# Tuning a minibinder against a Cse2 family protein

The target, a CRISPR-associated protein of the Cse2 family from Polymorphum gilvum: MTELPQTAAQKAGGKAEEAPRRNRFQILAQVIGAPDFDIGDRAALRRTNPDLLPGLPVFHRLLARINPSVNEQDAAVWGAILHVVALTAPNGHSLPAGEALCKAGLSESRFARLMAARNDALLDQVTIVARRLSASQMPIDWSHIAKLLLADHHGDREDAQRQRFRIAKDFYHELEKVDP

The starting binder, 64 residues long: RSFAYRLMMALDPIADGLSKEELEELQKEVIPILENAVKNFGPASGVTADDTEDIEAYFKSALQ

In silico complex, binder last:
Amino acid sequence: MTELPQTAAQKAGGKAEEAPRRNRFQILAQVIGAPDFDIGDRAALRRTNPDLLPGLPVFHRLLARINPSVNEQDAAVWGAILHVVALTAPNGHSLPAGEALCKAGLSESRFARLMAARNDALLDQVTIVARRLSASQMPIDWSHIAKLLLADHHGDREDAQRQRFRIAKDFYHELEKVDP
Amino acid sequence: RSFAYRLMMALDPIADGLSKEELEELQKEVIPILENAVKNFGPASGVTADDTEDIEAYFKSALQ
Repeated sequence: MTELPQTAAQKAGGKAEEAPRRNRFQILAQVIGAPDFDIGDRAALRRTNPDLLPGLPVFHRLLARINPSVNEQDAAVWGAILHVVALTAPNGHSLPAGEALCKAGLSESRFARLMAARNDALLDQVTIVARRLSASQMPIDWSHIAKLLLADHHGDREDAQRQRFRIAKDFYHELEKVDP
Repeated sequence: RSFAYRLMMALDPIADGLSKEELEELQKEVIPILENAVKNFGPASGVTADDTEDIEAYFKSALQ
């Protein structure tokens, strides 16, 4: 097994500096949230309906870097992913999604609705809660939600359930801190 | 599809062409309409209190 290259060696001088690997969604957040990302492109990602984002040059430029094999059937889901990342990326991406949702004040009943949603309803609910996260300036890491959106779209029930469990675990862990 | 989602999708192209000040004025027009719909007509309006909260968050997000 190749050790995830260069773990933990960053300060000891053993293995070279080895930041934890970032997944594609964290890379998107870093790219879109960077101060040098084109202001017009970020505005387009934030203000264009997610279904229409595949018609924009910025959509294709970003996906060429992150997932160049995306097909037409996945385009709407990736539009939603880019949209929600653009809404919050300037705030950073330090909080797992479930924790961010709890800290943004999403009620248990609204959280349950998000977790129960499937297909287009799931996309709609994610878009809605992204505005709450943006309004609260939450530095959400979209990774779990983006994986959920893709798993749901592809009919991968096992992976979708895995992501829902991760999101719920983080939400209720944070909720126990606030409502003892 | 919730009312809030449909309204957000309708608002996006309008908001794209507005200044911050114009967007604030739009917010001041829209939010009371939703609040009145919920208060005065309840379920018959097709608007819930959750929809009003979601649209409030929409404007706060868009004004950032």

The target's mostly helical site is rich in arginine, at positions 46, 47, 110, 113, 131 and 132. It also offers acidic Asp124 and nonpolar Pro50, Ile128 and Ala135. The binder meets it mainly with helices 1 and 3.

All structures and binding changes here are computed, not measured. Each step tests a swap against the reference, the best design so far.

## Step 1: D50A

Q: Is the effect of D50A on predicted affinity positive, negative, or null?

A: Strongly negative. The binder's Asp50, in helix 3, lies against target Arg110 and forms a salt bridge with Arg113. Alanine, short and uncharged, keeps no steady contact, so the lost charge pairing probably matters. Asp50 stays.

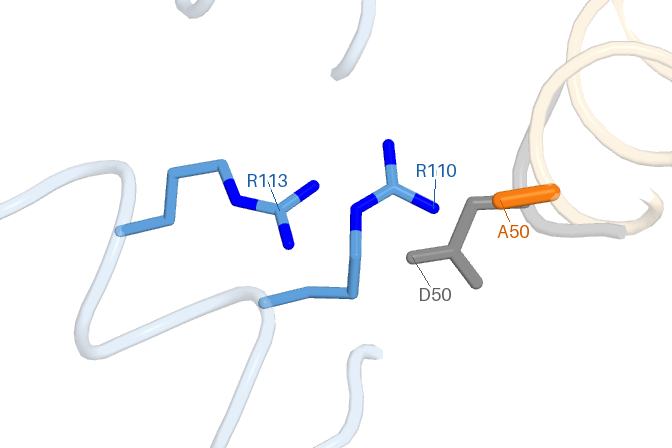
D50A beside target Arg110 and Arg113, with the old side chain gray, the new one orange and target residues blue. Each close-up shows one of several predicted models, with close polar atoms joined by dashes; the text goes by what most predictions agree on, which may be fewer bonds.

## Step 2: D12T

Q: Suppose D12T is introduced. What happens to binding?

A: It is predicted to improve. In helix 1, the binder's Asp12 pairs with target Arg131. Threonine gives up that salt bridge and rests against target Arg47 and Asn49, while the backbone of binder Met9 gains a hydrogen bond to Asn49. A closer fit here seems to outweigh the charge pair. D12T joins the reference.

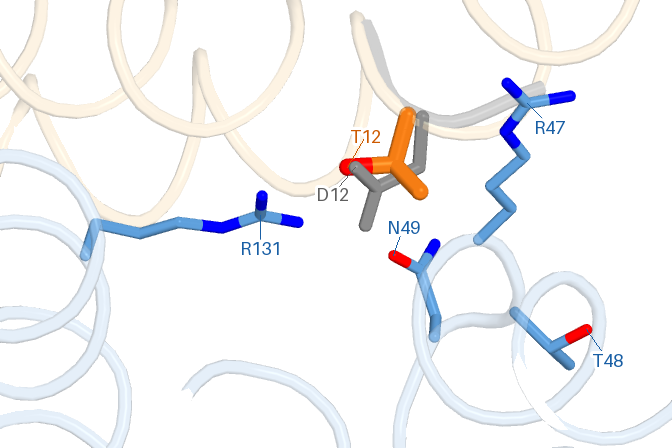
D12T with target Arg47, Thr48, Asn49 and Arg131.

## Step 3: Y58E

Q: Is Y58E likely to make the binder stickier?

A: No, likely far less sticky. The binder's Tyr58, in helix 3, packs against target Arg131. Glutamate keeps that contact and adds a salt bridge, but the pose shifts, and binder Tyr5, Met9 and Asp50 each lose an interaction. The ring may provide support that a charge cannot replace. Tyr58 stays.

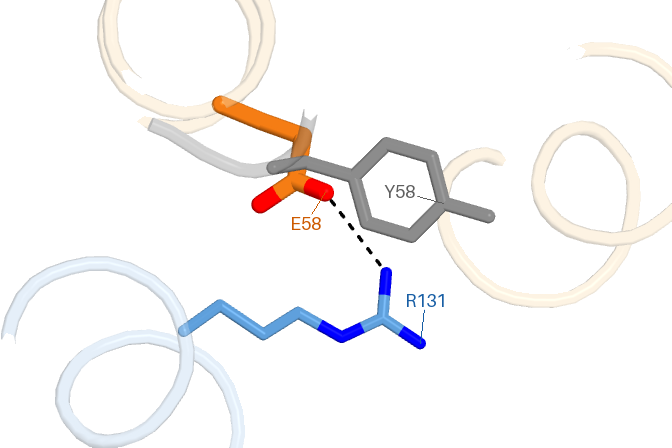
Y58E with target Arg131.

## Step 4: D16Y

Q: Does D16Y raise predicted affinity, lower it, or leave it alone?

A: It leaves it about the same. The binder's Asp16, in helix 1, now touches target Arg47 without the salt bridge it had at the start, so there may be little to lose. Tyrosine also reaches target Ala44, to no clear benefit. Asp16 stays.

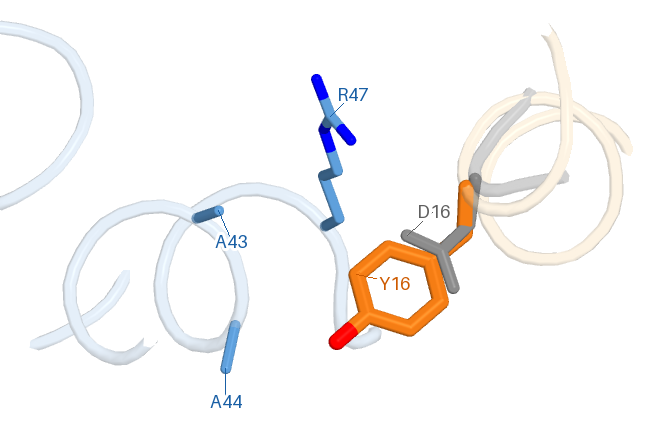
D16Y with target Ala43, Ala44 and Arg47.

## Step 5: E53L

Q: What happens to binding if the binder carries E53L?

A: It is expected to weaken. The binder's Glu53, in helix 3, forms a salt bridge with target Arg132. Leucine cannot pair with that charge and only grazes the arginine, apparently offering too little in exchange. Glu53 stays.

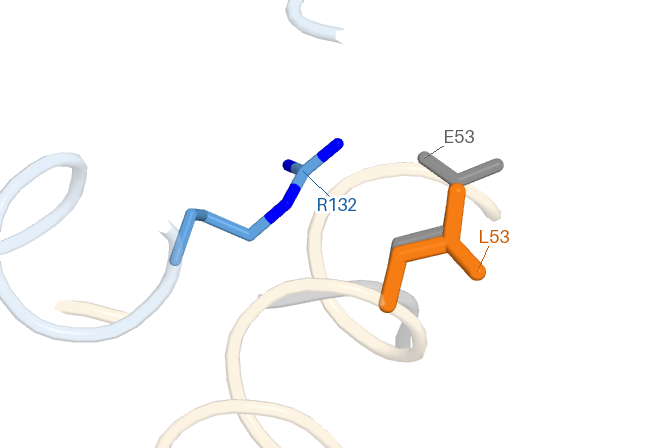
E53L with target Arg132.

## Step 6: D54I

Q: Should D54I give the binder a tighter grip?

A: No, the predicted grip is much looser. The binder's Asp54, in helix 3, bridges target Arg110 and Arg132 and touches Ile128. With isoleucine, the model cannot place the binder reliably, so the new contacts are unknown. Removing an acid from between two arginines is a plausible cause. Asp54 stays.

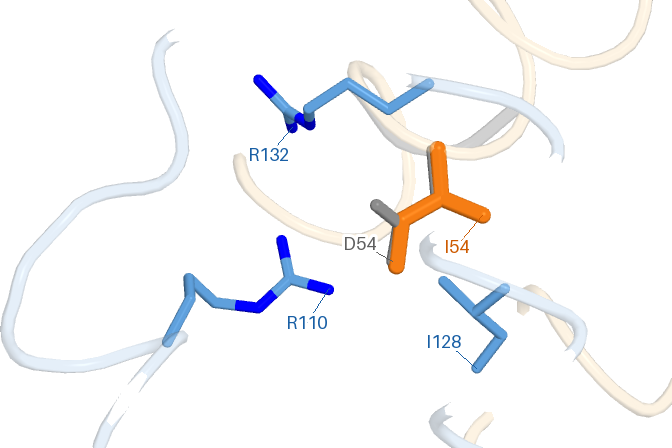
D54I laid onto the earlier design's pose, with target Arg110, Ile128 and Arg132.

## Step 7: A57W

Q: Is the computed effect of A57W on affinity positive, negative, or null?

A: Essentially null. The binder's Ala57, in helix 3, touches target Arg132, and tryptophan extends to Ala135 too. However, binder Lys60 loses its contact with Ala135, and binder Ser61 its backbone hydrogen bond to target Arg46. The bulky double ring may cost as much as it adds. The swap is not kept.

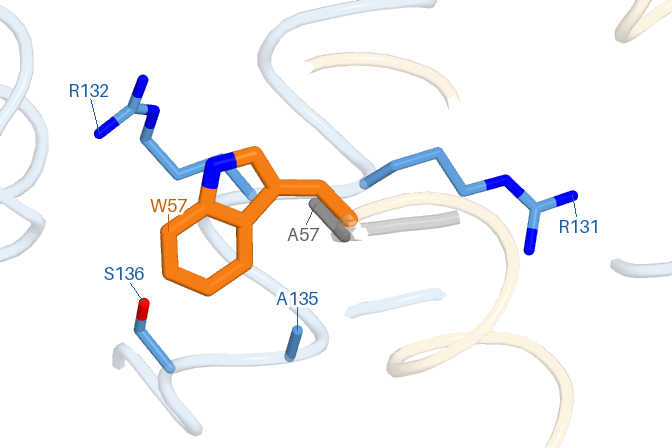
A57W with target Arg131, Arg132, Ala135 and Ser136.

## Step 8: A57F

Q: Suppose A57F is introduced instead. How does binding respond?

A: It is predicted to improve greatly. Phenylalanine also spans target Arg132 and Ala135, but the neighboring binder contacts survive, and binder Asp50 and Glu53 each gain a salt bridge to target Arg110. A single ring seems to cover this patch without crowding it. A57F joins D12T in the reference.

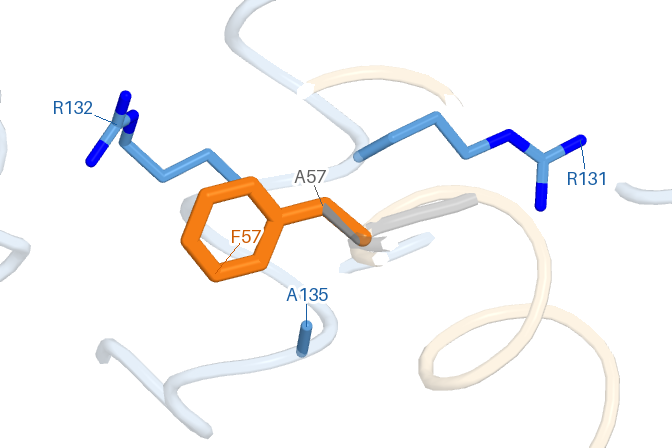
A57F with target Arg131, Arg132 and Ala135.

## Step 9: F57Y

Q: Is F57Y likely to make the binder stickier?

A: No, likely unchanged. Tyrosine retains the packing of binder Phe57 against target Arg132 and Ala135 and adds a hydrogen bond to Arg132. That bond may merely replace one with water, leaving the shared ring to do the work. Phe57 stays.

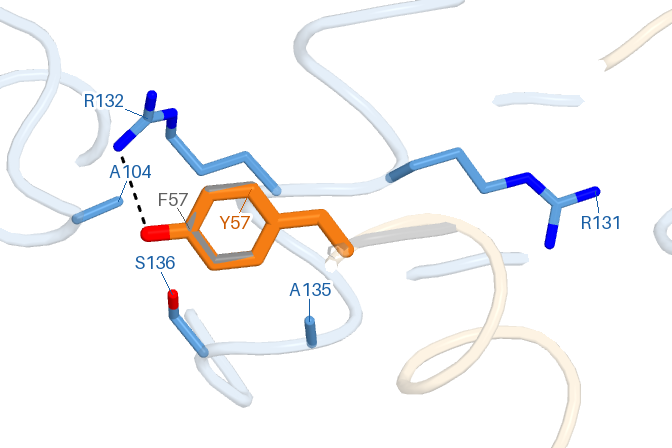
F57Y with target Ala104, Arg131, Arg132, Ala135 and Ser136.

## Step 10: S61T

Q: Which way, if any, does S61T move predicted affinity?

A: Sharply down. The binder's Ser61, in helix 3, hydrogen-bonds to target Arg131 and Ser134 and, through its backbone, to Arg46. Threonine still touches Arg131 and Ser134, but its hydrogen bonding shrinks to the backbone of Arg131. The extra methyl group probably disturbs a snug polar network. Ser61 stays.

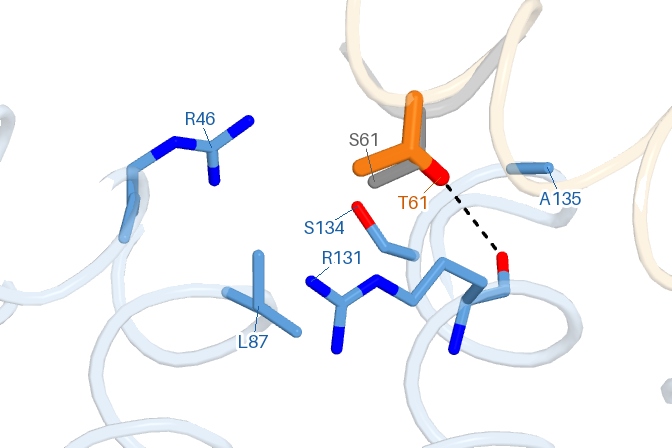
S61T with target Arg46, Leu87, Arg131, Ser134 and Ala135.

## Step 11: R1L

Q: What becomes of binding with R1L in place?

A: Little change is predicted. Arg1, at the binder's loop-like tip, forms a salt bridge with target Asp124. Leucine instead lies against target Asp120 and Asp124, while binder Ser2 picks up hydrogen bonds to Asp124, perhaps compensating. Arg1 stays.

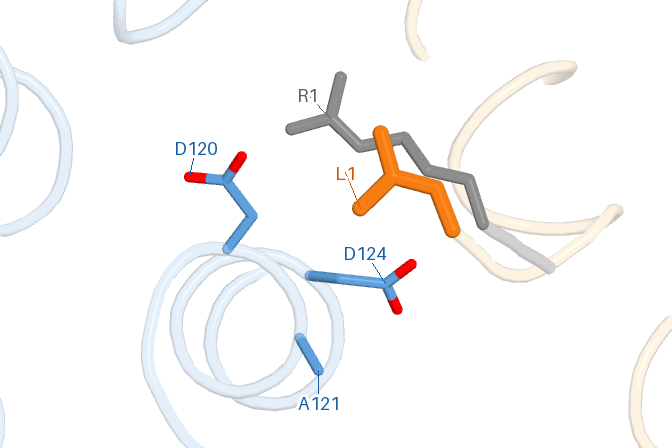
R1L with target Asp120, Ala121 and Asp124.

## Step 12: K60N

Q: Should K60N make the binder hold on more firmly?

A: No, a weaker hold is expected. The binder's Lys60, in helix 3, rests on target Ala135. The shorter asparagine loses that contact and just brushes target Arg132. The pose shifts, and binder Arg1, Tyr5 and Met9 each lose an interaction, suggesting that a long side chain helps seat the binder. Lys60 stays.

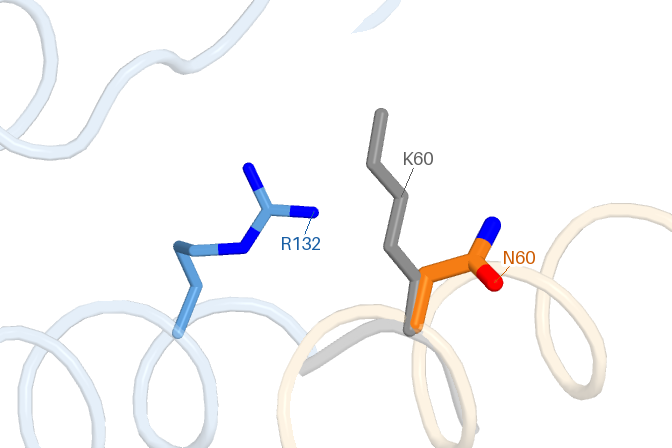
K60N with target Arg132, the old binder laid onto the new pose.

## Step 13: Y58T

Q: Is the effect of Y58T on modelled affinity positive, negative, or null?

A: Strongly negative. Threonine, like the binder's Tyr58, touches target Arg131. But despite some new contacts, binder Ser61 loses its hydrogen bond to that arginine, Tyr5 leaves target Ile128, and Met9 loses its bond to target Asn49. As with glutamate, removing the ring seems to unsettle both helices. Tyr58 stays.

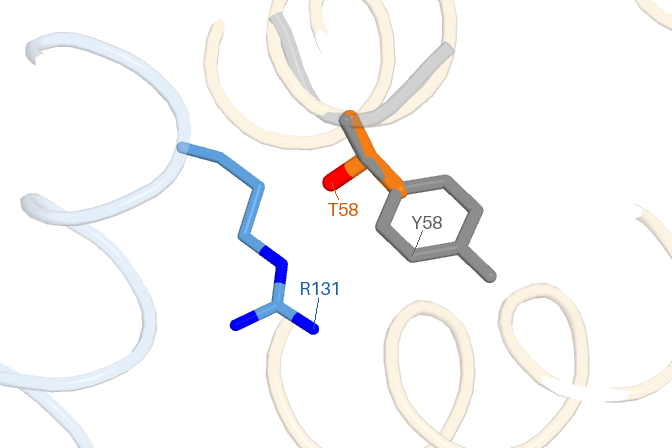
Y58T with target Arg131.

## Step 14: D54I

Q: Suppose D54I is introduced again, now alongside Phe57. What happens to binding?

A: It is predicted to weaken greatly. In this reference, binder Asp54 pairs with target Arg110 and touches Ile128. With isoleucine the binder adopts a different pose, placing that residue against target Ser109, Ala112 and Arg113. The acid appears to help fix the binder's position in both backgrounds. Asp54 stays.

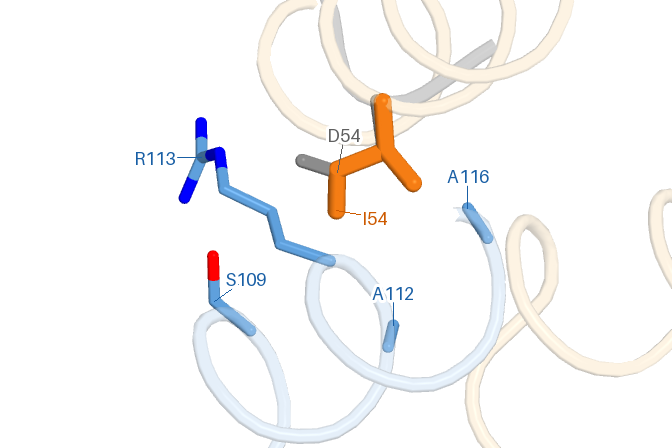
D54I with target Ser109, Ala112, Arg113 and Ala116, the old binder laid onto the new pose.

## Step 15: F57P

Q: Is F57P likely to make the binder stickier?

A: No, likely much less sticky. The ring of binder Phe57 that covers target Arg132 and Ala135 is gone, and no trustworthy pose emerges. Proline also lacks the backbone NH needed for helical hydrogen bonding, so it may distort helix 3. Phe57 stays.

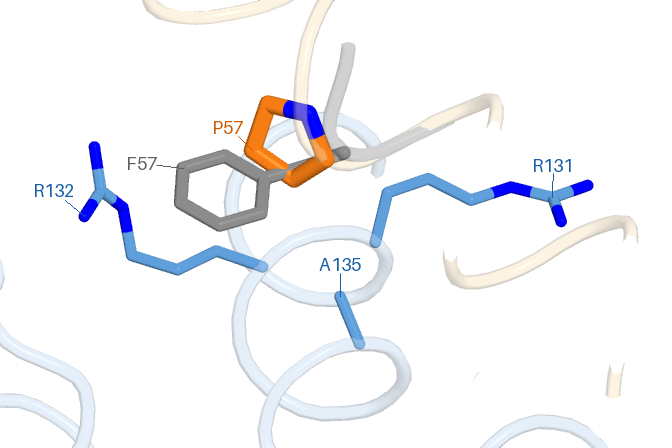
F57P with target Arg131, Arg132 and Ala135.

## Step 16: K60R

Q: Does K60R raise predicted affinity, lower it, or leave it alone?

A: It leaves it about the same. Arginine, long and positive like the binder's Lys60, keeps the contact with target Ala135 and adds a hydrogen bond to its backbone, with no evident gain. Either side chain seems to have enough reach. Lys60 stays.

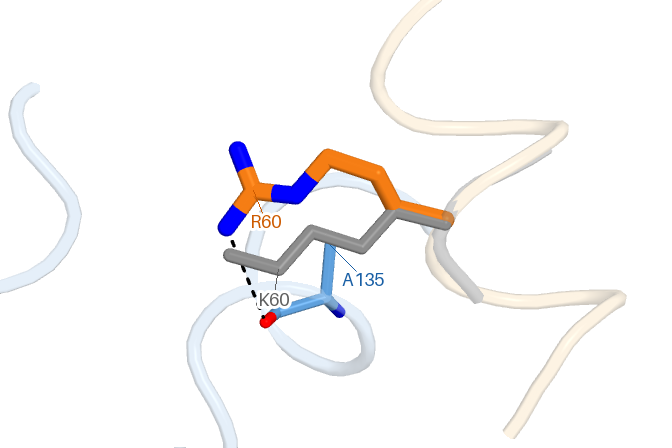
K60R with target Ala135.

## What this target wants

The best design carries D12T+A57F and is predicted, with a confidently modelled interface, to bind far better than the start.

Its sequence: RSFAYRLMMALTPIADGLSKEELEELQKEVIPILENAVKNFGPASGVTADDTEDIEFYFKSALQ

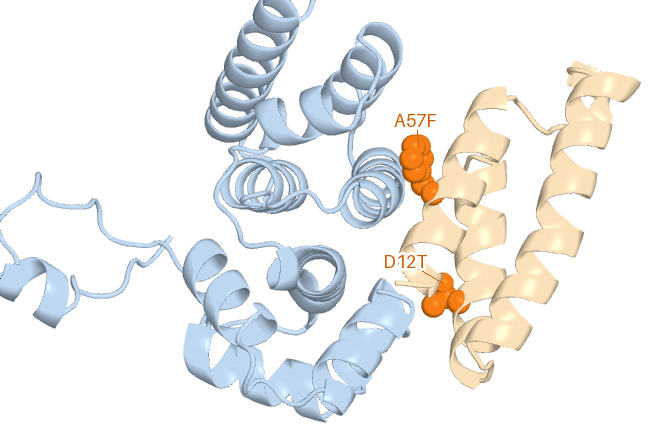
The final complex, with the target pale blue, the binder pale orange and the side chains that differ from the start as orange spheres.

The predictions favor acids at binder positions 50, 53 and 54, facing target Arg110, Arg113 and Arg132. Further along helix 3, they favor a single aromatic ring at 57, phenylalanine or tyrosine, over target Arg132 and Ala135, and tyrosine at 58 against Arg131. Binder position 60 suits a long lysine or arginine, and 61 a small, hydrogen-bonding serine.

On helix 1, threonine is preferred to aspartate at 12, ending up against target Arg47 and Thr48. Binder positions 1 and 16 tolerate the swaps tried. Binder Tyr5, Met8, Met9 and Gln64 also contact the target, but their preferences are untested.

The predictions argue against nonpolar replacements for the three acids, proline at 57, losing the ring at 58, shortening 60 or branching 61. Tryptophan at 57 forfeits the single ring's advantage. Even on this arginine-rich surface, an added salt bridge or hydrogen bond is no sure gain: fit appears to matter as much as charge.